Interviewer: What surface does the binder cover?

Designer: The target is LptC, the periplasmic protein of the LPS export ABC transporter, from Flammeovirgaceae. The binder lies along target residues 38 to 50, a mostly β-strand stretch. Met45 and Val47 offer greasy side chains there, and Val43, Tyr38 and Gln62 form another patch. Charged residues sit around them: Glu49, Arg64, Glu70 and Lys131.

Interviewer: And the two starting sequences?

Designer: Here they are, with the binder as the first template.

Target: MKNKLISLLLLGAIFGGCQKTKTKKELSLMLDPNTPEYMSKNVVMTVTENTKLNMKMEAALQLRYSDGNEHFPEGIFITTYDPKGEKQSTLVADSAIYYEKEHVYKAMGNVVLIDLNKEQTLETDTLNYNKNNGDIYTDTKVKITADGLITYGTGLKANQHNPDDYEILNVEGSAYID
Starting binder: SKREVEVEVQGEGGIELLADLFIEVVEDIVEDAENEEQKEKILEKTKEKAEEALENGESKITVDFEIN

In silico complex, binder last:
């Protein structure tokens, strides 16, 4: 079993460029990076785990390119759910890109992330999520609203596995709201 | 433990999107698994299910697996 598994991994690396014969249409799309490989309109995606809703994503337009990148030029709206089936968080943005090579999602334009359990809101111009290590970050202005306090800054770092340990890189001020 | 993951996509032209997203969702779920052989088997089964759904024009894909 171990020897077969090791051999399959090596063969996979050798065959990576020659495993499939591309159709004429697929080859044409691979040669024109400005033409999407496919598109989807009015997308509603749901993810269910063990019969419980985990996540819902809505997007008016999704474009997939031959390099594996995905664009959501008309916006995204994502809702996550806790194990009790209640909303846990929401994310909205004017657009998004998934960068396949880097494994990074980038939300752009009027980004609003709400943590419903902690009653916290992050507003920013861009927000990056590294799928490989769980890092959440931006180098743009941030506005965090929590418990009647607004904190302004530039830059933010967090990790999805330790979300309470977020850091604002340059705190610029705070204001208490009634 | 036994896991069942289901992804459904609605929308015009969503079948290819469903196949790609299903693979990404399962990859994320098994990301922290310590047993690489088990992870690889789960991902191979996942790719087979996605290919079947694409071929059959399905809007929903389900996979079940054991992960420790």
């Amino acid at each position: 079993m171990k020897n077969k598994l090791i051999s399959l991994l090596l063969l996979g690396a050798i065959f990576g460029g020659c495993q499939k014969t591309k159709t004429k249409k697929e080859l044409s799309l691979m040669l024109d990076p400005n033409t999407p490989e496919y598109m989807s309109k009015n997308v509603v995606m749901t993810v269910t785990e063990n019969t419980k809703l985990n996540m819902k994503m809505e997007a008016a337009l999704q474009l997939r390119y031959s390099d594996g990148n995905e664009h959501f030029p008309e916006g995204i709206f994502i809702t996550t759910y806790d194990p009790k089936g209640e909303k846990q968080s929401t994310l909205v943005a004017d657009s998004a890109i998934y960068y396949e090579k880097e494994h990074v999602y980038k939300a752009m334009g009027n980004v609003v992330l709400i943590d419903l359990n902690k009653e916290q809101t992050l507003e920013t111009d861009t927000l990056n999520y590294n799928k490989n290590n769980g890092d959440i970050y931006t180098d743009t202005k941030v506005k965090i609203t929590a418990d009647g306090l607004i904190t302004y800054g530039t830059g933010l770092k967090a990790n999805q596995h330790n979300p309470d340990d977020y850091e604002i890189l340059n705190v610029e001020g705070s204001a208490y709201i009634d | 433990s036994k896991r069942e993951v289901e992804v459904e996509v609605q929308g015009e032209g969503g079948i290819e999107l469903l196949a790609d997203l299903f693979i990404e969702v399962v990859e994320d779920i098994v990301e922290d698994a310590e047993n690489e052989e088990q992870k690889e088997k789960i991902l191979e089964k996942t790719k087979e299910k996605a290919e079947e759904a694409l071929e059959n024009g399905e809007s929903k894909i389900t996979v079940d697996f054991e992960i420790n």

Binder strand 1 pairs with the target strand through its backbone, a short loop follows, and helix 1 lies over the side chains. Structures and binding effects alike are computed, not measured, and may be mistaken.

Interviewer: The first variant is Val9Met/Gly13Asn, one change in the strand and one in the loop. What happens?

Designer: It ranks worse in the predictions, so the template stays. In the template, Val9 rests against target Met45, and the backbone of Gly13 hydrogen-bonds to target Ser40. Met9 leans on target Val43 instead, and Asn13 loses that bond. Binder Leu17 also leaves Val43 for Tyr38 and Arg64. A new salt bridge from binder Glu24 to Arg64 apparently doesn't compensate, though the pair can't say which change matters.

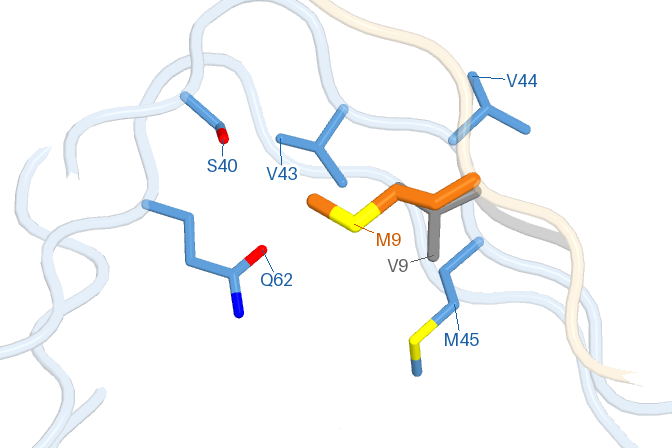
Val9Met beside target residues Ser40, Val43, Val44, Met45 and Gln62, with the old side chain gray, the new one orange and the target blue. In every panel, a dashed line is a polar contact in that particular model; the text counts only contacts that most of the models share.

Interviewer: Next is Glu6Thr/Asp20Ser, in the strand and helix 1.

Designer: The modelled interface is essentially unchanged in rank, and the template stays. Position 6 keeps its backbone pairing with target Thr48. At position 20, aspartate has a hydrogen bond to Tyr38 and a salt bridge with Arg64, but also sits near the like-charged Glu70. Serine only grazes Arg64. Losing the attraction and the repulsion together may roughly cancel out.

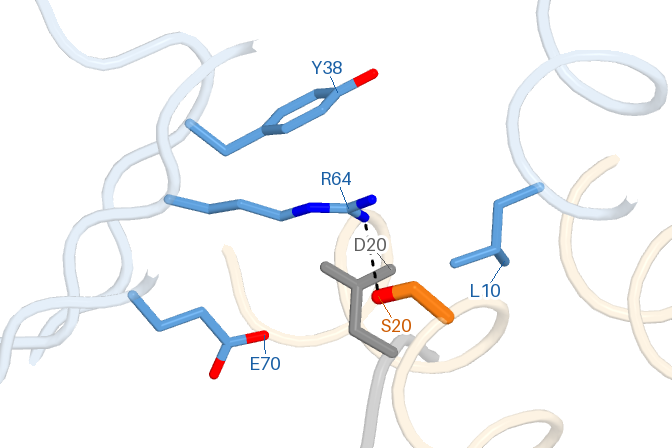
Asp20Ser beside target residues Leu10, Tyr38, Arg64 and Glu70.

Interviewer: Then Lys2Thr/Val25Leu, near the start of the strand and on the helix?

Designer: This variant is a poorer predicted binder, and neither change is kept. Residue 2 has only a slight contact with target Asn50 before and after. Val25 sits against target Val47; the larger Leu25 keeps that contact and adds Ala13. Meanwhile, binder Leu17 loses its contact with Val43. That loss may outweigh the gain, but the two changes aren't separated.

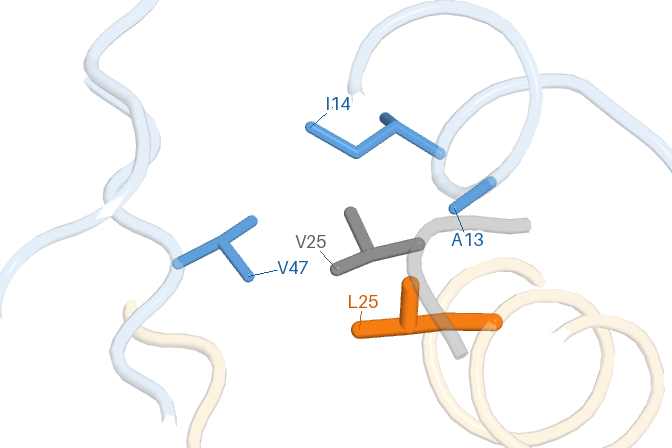
Val25Leu beside target residues Ala13, Ile14 and Val47.

Interviewer: What about Glu12Gly/Glu37Asp, in the loop and on helix 2?

Designer: It is predicted to bind far worse, so the template stands. Glu12 pairs with target Lys41 through its backbone and lays its side chain against it. Gly12 has neither contact, and the binder takes up a different placement. Residue 37 is away from the target in both models. Glycine lacks a side chain to rest on Lys41, which may contribute, though the changes come as a pair.

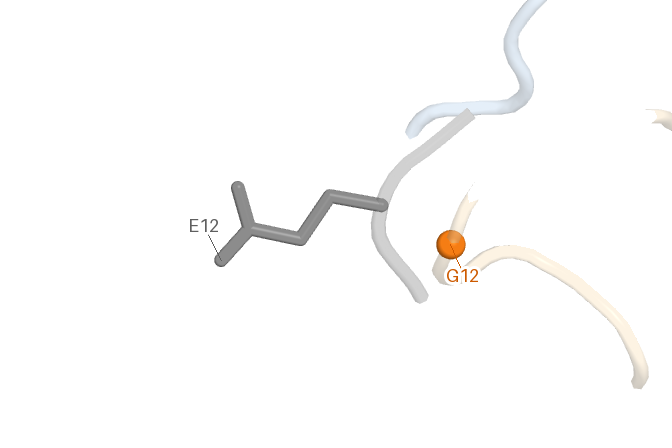
Glu12Gly, with the old binder laid onto the new placement and no target residue close enough to draw.

Interviewer: Glu4Asn/Glu16Gln changes one residue in the strand and one at the start of the helix. How does it fare?

Designer: It is a better predicted binder, and both changes enter the template. Asn4 keeps the backbone hydrogen bonds to target Asn50. Gln16 still rests on Tyr38, though the hydrogen bond from its backbone is gone. The listed contacts therefore don't explain the gain. Both changes remove a negative charge, which may suit this surface better, but their shares are unknown.

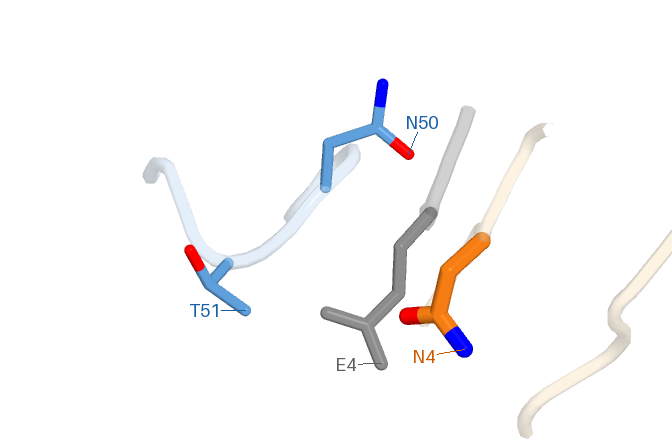
Glu4Asn beside target residues Asn50 and Thr51.

Interviewer: Now a single change on the helix, Leu17Ile.

Designer: It is expected to reduce affinity strongly, and leucine stays. Leu17 touches both Val43 and Gln62 on the target; Ile17 keeps only Gln62. Binder Asp20 also loses its hydrogen bond to Tyr38. The two side chains are equally greasy but differently branched, so shape is the likelier reason.

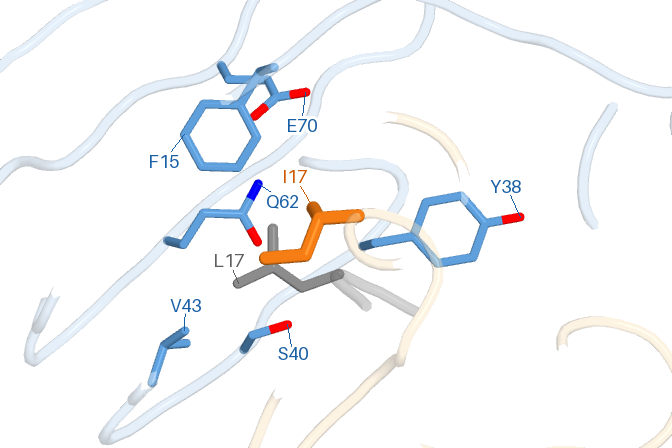
Leu17Ile beside target residues Phe15, Tyr38, Ser40, Val43, Gln62 and Glu70.

Interviewer: Gln10Lys/Glu31Arg comes next, in the strand and further along the helix.

Designer: The modelled interface improves, and the template now carries both changes. Lys10 keeps the backbone pairing with target Val44. Glu31 has no lasting contact, whereas the Arg31 side chain hydrogen-bonds to the backbone of Lys131 and Asn132. Binder Asp28 also gains a salt bridge with Lys131. These new contacts may account for the gain, but the pair leaves the share of Lys10 open.

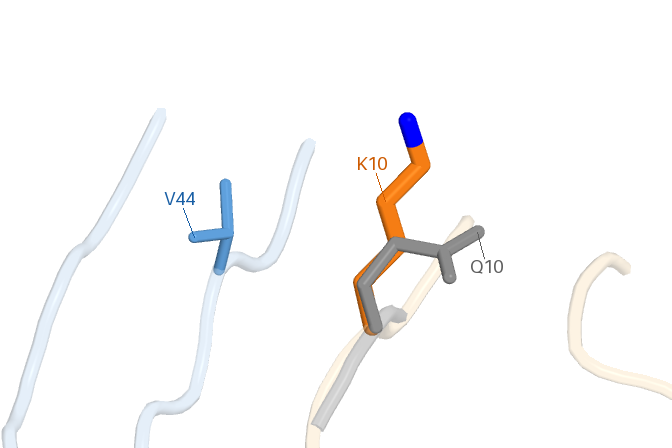
Gln10Lys beside target residue Val44.

Interviewer: Leu17Ile/Ile29Val is made on that new template. Does it hold up?

Designer: It ranks worse, so neither change is carried forward. Ile17 again keeps Gln62 and gives up Val43, and Asp20 again loses its bond to Tyr38. Position 29 only brushes target Glu49, with either side chain. The altered branching at 17 is a plausible cause, though this variant doesn't isolate it.

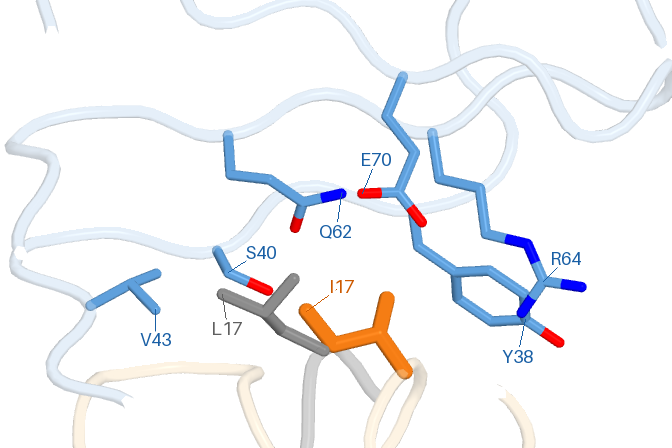
Leu17Ile beside target residues Tyr38, Ser40, Val43, Gln62, Arg64 and Glu70.

Interviewer: And Gln16Arg/Leu17Asn, neighbours on the helix?

Designer: The modelled interface deteriorates badly, and the template is kept. Arg16 still lies on Tyr38 and adds a hydrogen bond to it. Asn17, however, replaces firm contacts with Val43 and Gln62 by faint ones with Gln62, Arg64 and Glu70, and the whole binder is placed differently. A smaller, polar side chain probably suits the greasy part of this site poorly.

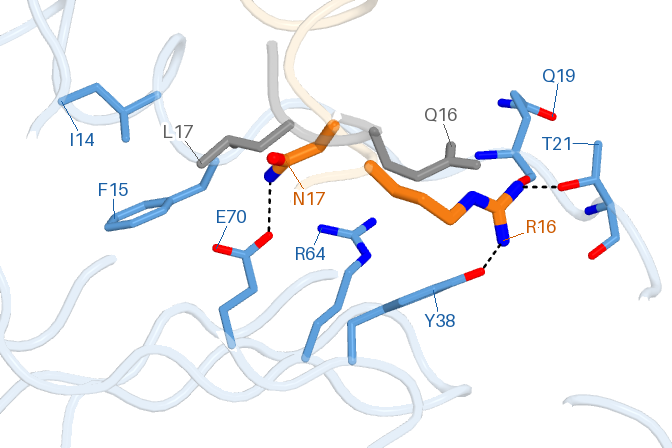
Gln16Arg/Leu17Asn near target residues Ile14, Phe15, Gln19, Thr21, Tyr38, Arg64 and Glu70, with the old binder laid onto the new placement.

Interviewer: Gly13Asn now appears alone.

Designer: It is predicted to bind worse, and glycine stays. The backbone hydrogen bond from position 13 to target Ser40 survives, with no other contact change recorded. The contacts don't explain the result.

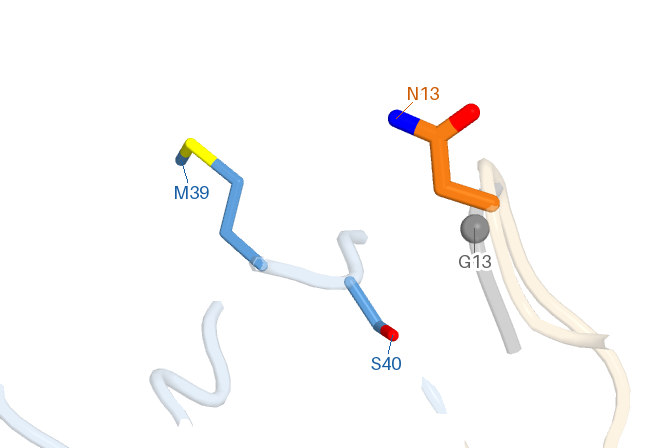
Gly13Asn beside target residues Met39 and Ser40.

Interviewer: Val5Asn/Leu17Asn puts asparagine at two positions. What is the outcome?

Designer: It is a far poorer predicted binder, so the template is unchanged. Residue 5 stays on the fringe, near target Thr48 and Glu49. Asn17 does form hydrogen bonds to Ser40 and Gln62 and touches Tyr38, but Val43 is lost. The binder shifts, Val7 and Leu21 come off Met45, and Asp20 loses Tyr38. Those polar bonds seem not to make up for the lost greasy contacts.

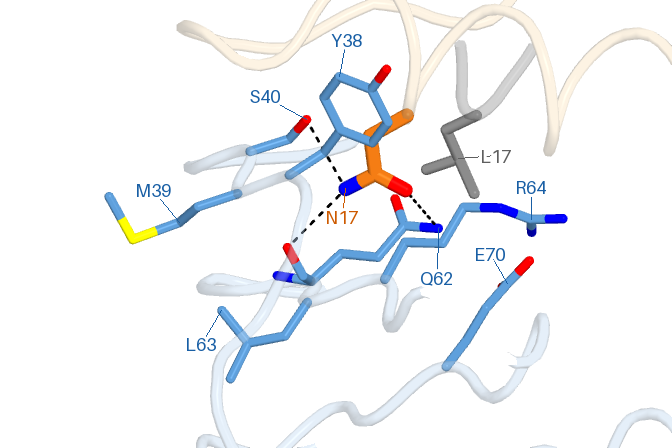
Leu17Asn beside target residues Tyr38, Met39, Ser40, Gln62, Leu63, Arg64 and Glu70.

Interviewer: Gly11Val/Gly14Phe fills two glycine positions around the loop.

Designer: The predictions rank it far worse, and both glycines remain. Val11 gains contact with target Val43, but Phe14 finds no lasting partner. The binder shifts: Leu17 trades Val43 for Tyr38, Val7 leaves Met45, and the backbone bond from Gly13 to Ser40 breaks. Phenylalanine's bulk may be hard to place here, though the pair doesn't show which change does the harm.

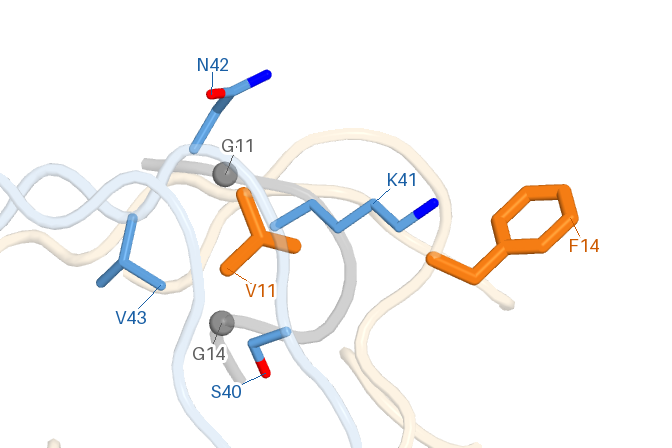
Gly11Val/Gly14Phe beside target residues Ser40, Lys41, Asn42 and Val43.

Interviewer: What does Val7Gln/Leu17Gln do, with glutamine in both strand and helix?

Designer: It is expected to reduce affinity greatly, so neither glutamine is kept. Gln7 still covers target Met45 and Val47. Gln17 has only weak contacts with Tyr38, Gln62 and Glu70, and loses Val43. As the binder moves, Gly13 loses its bond to Ser40, while Gln16 and Asp20 lose Tyr38. Swapping two greasy side chains for polar ones is a likely cause, without separating them.

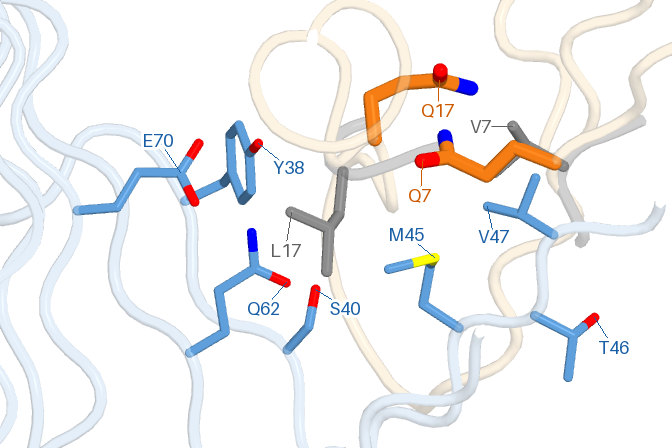
Val7Gln/Leu17Gln beside target residues Tyr38, Ser40, Met45, Thr46, Val47, Gln62 and Glu70.

Interviewer: Val9Met is next, this time by itself.

Designer: It ranks worse, and valine stays. Met9 keeps Met45 and even adds Val43, but the binder shifts. The backbone bond from Gly13 to Ser40 and the bond between Asp20 and Tyr38 both disappear. Methionine is longer than valine, so its fit may disturb the neighbours despite the extra contact.

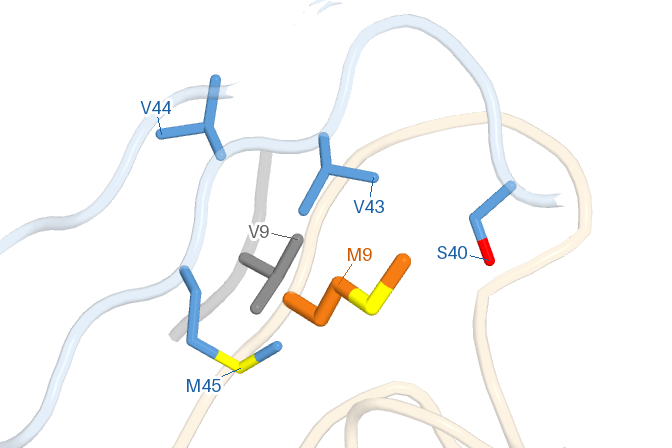
Val9Met beside target residues Ser40, Val43, Val44 and Met45.

Interviewer: And Glu8Thr/Lys10Met, both on the strand?

Designer: It is predicted to bind far worse; Glu8 and Lys10 stay in the template. Both backbone pairings, with target Thr46 and Val44, persist, and Thr8 even adds a hydrogen bond to Thr46. Binder Asp20 now sits near the like-charged Glu70, but the contacts hardly explain so large a drop. The variant removes two charged side chains, and their effects can't be told apart.

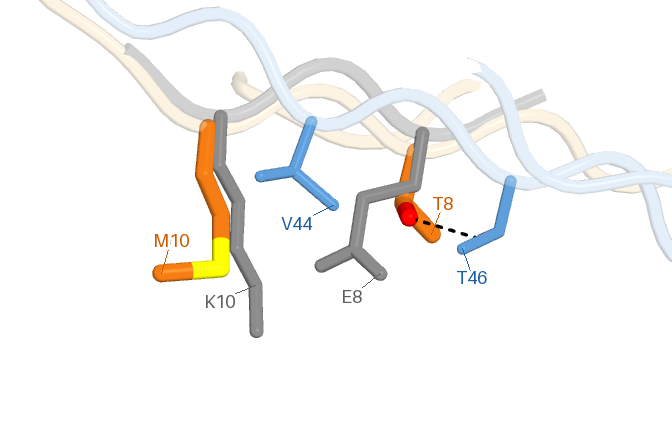
Glu8Thr/Lys10Met beside target residues Val44 and Thr46.

Interviewer: Gly14Val is a single change at the start of the helix. Where does it land?

Designer: It is expected to enhance affinity, and Val14 joins the template. Gly14 only skims target Ser40; Val14 lightly touches Ser40 and Val43. A modest greasy side chain near Val43 is a plausible reason, though the contacts are slight.

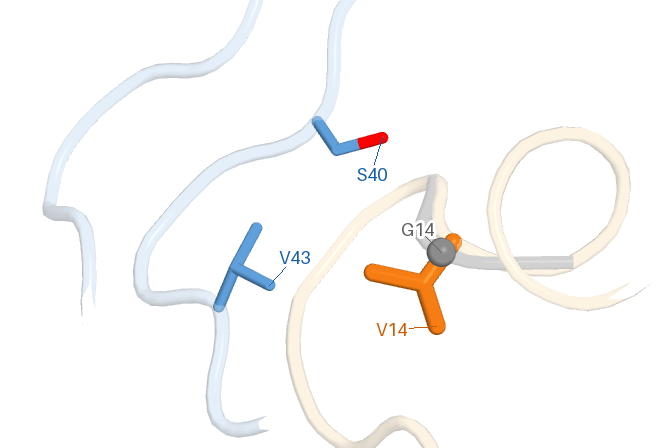
Gly14Val beside target residues Ser40 and Val43.

Interviewer: Gly13Asp/Arg31Glu is then tried on that template.

Designer: It comes out about level in predicted binding, so the template keeps Gly13 and Arg31. Asp13 retains the backbone bond to Ser40. Glu31 loses the side-chain bond to the backbone of Lys131, but also removes a positive charge from beside that lysine. Those effects may offset each other. Binder Glu12 gains a bond to Asn42, and Leu17 gains contact with Tyr38.

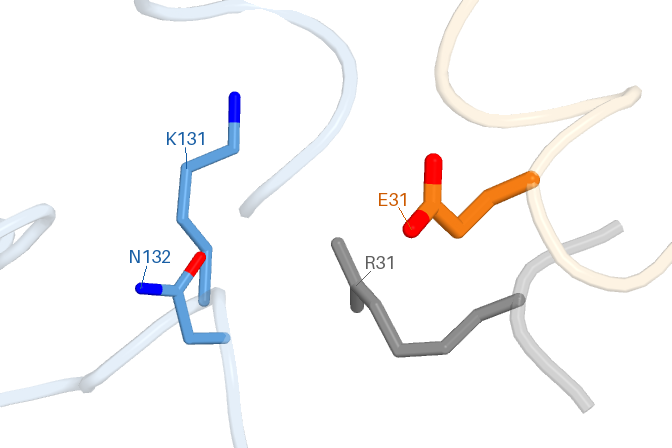
Arg31Glu beside target residues Lys131 and Asn132.

Interviewer: How does Leu17Ile behave alone on this template?

Designer: It is a far poorer predicted binder, and Leu17 is retained. Ile17 now keeps Val43 but loses Gln62, and Asp20 again loses Tyr38. Leucine's shape seems better able to reach both partners at once.

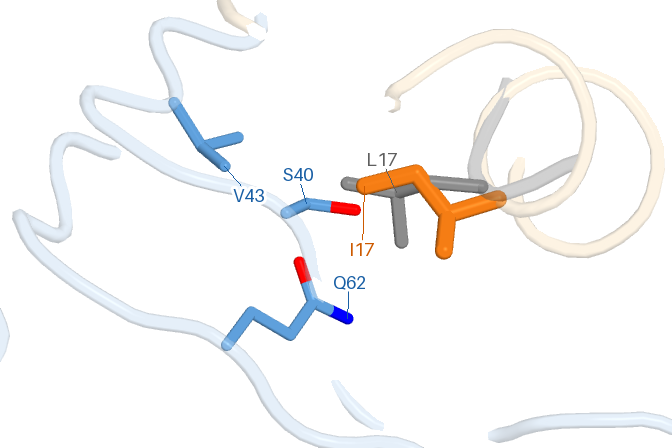
Leu17Ile beside target residues Ser40, Val43 and Gln62, with the old binder laid onto the new placement.

Interviewer: Which design stands at the end?

Designer: The template carrying Glu4Asn, Gln10Lys, Gly14Val, Glu16Gln and Glu31Arg is the overall best, and is predicted to bind far better than the starting design.

Final binder: SKRNVEVEVKGEGVIQLLADLFIEVVEDIVRDAENEEQKEKILEKTKEKAEEALENGESKITVDFEIN

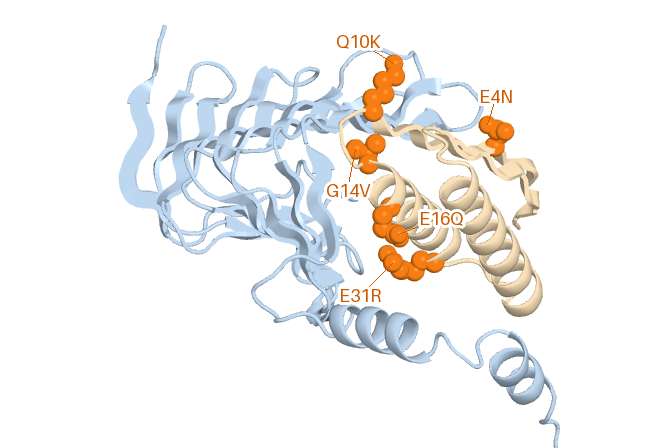
The whole final complex, with the target pale blue, the binder pale orange and the side chains that differ from the start shown as orange spheres.

Interviewer: So what does this target want from a binder?

Designer: The predictions favor a strand whose backbone pairs with target residues 44 to 50, plus a helix that brings greasy side chains to Val43, Met45 and Val47. Leucine at binder position 17 is the clearest preference: isoleucine alone ranks far worse on two templates, and every variant with asparagine or glutamine there also falls far behind.

At position 9, valine is favored over the longer methionine. At 14, valine beats glycine, while phenylalanine appears only in a failing pair. At 13, glycine beats asparagine, but aspartate, tested with Arg31Glu, makes no clear difference.

Around this core, the predictions favor Asn4 with Gln16, and Lys10 with Arg31, as pairs; no individual credit is settled. Arg31 can bond to the Lys131 backbone, yet losing it alongside Gly13Asp costs nothing visible. Likewise, Asp20 bonds to Tyr38 and Arg64, but serine there, paired with Glu6Thr, ranks about level. Keeping Glu12 against Lys41 looks prudent, since the pair containing Glu12Gly does far worse.

What to avoid, on these predictions, is a polar or reshaped side chain at 17, or methionine at 9. An added hydrogen bond or contact is no guarantee of a better rank: several variants gain one and still fall behind.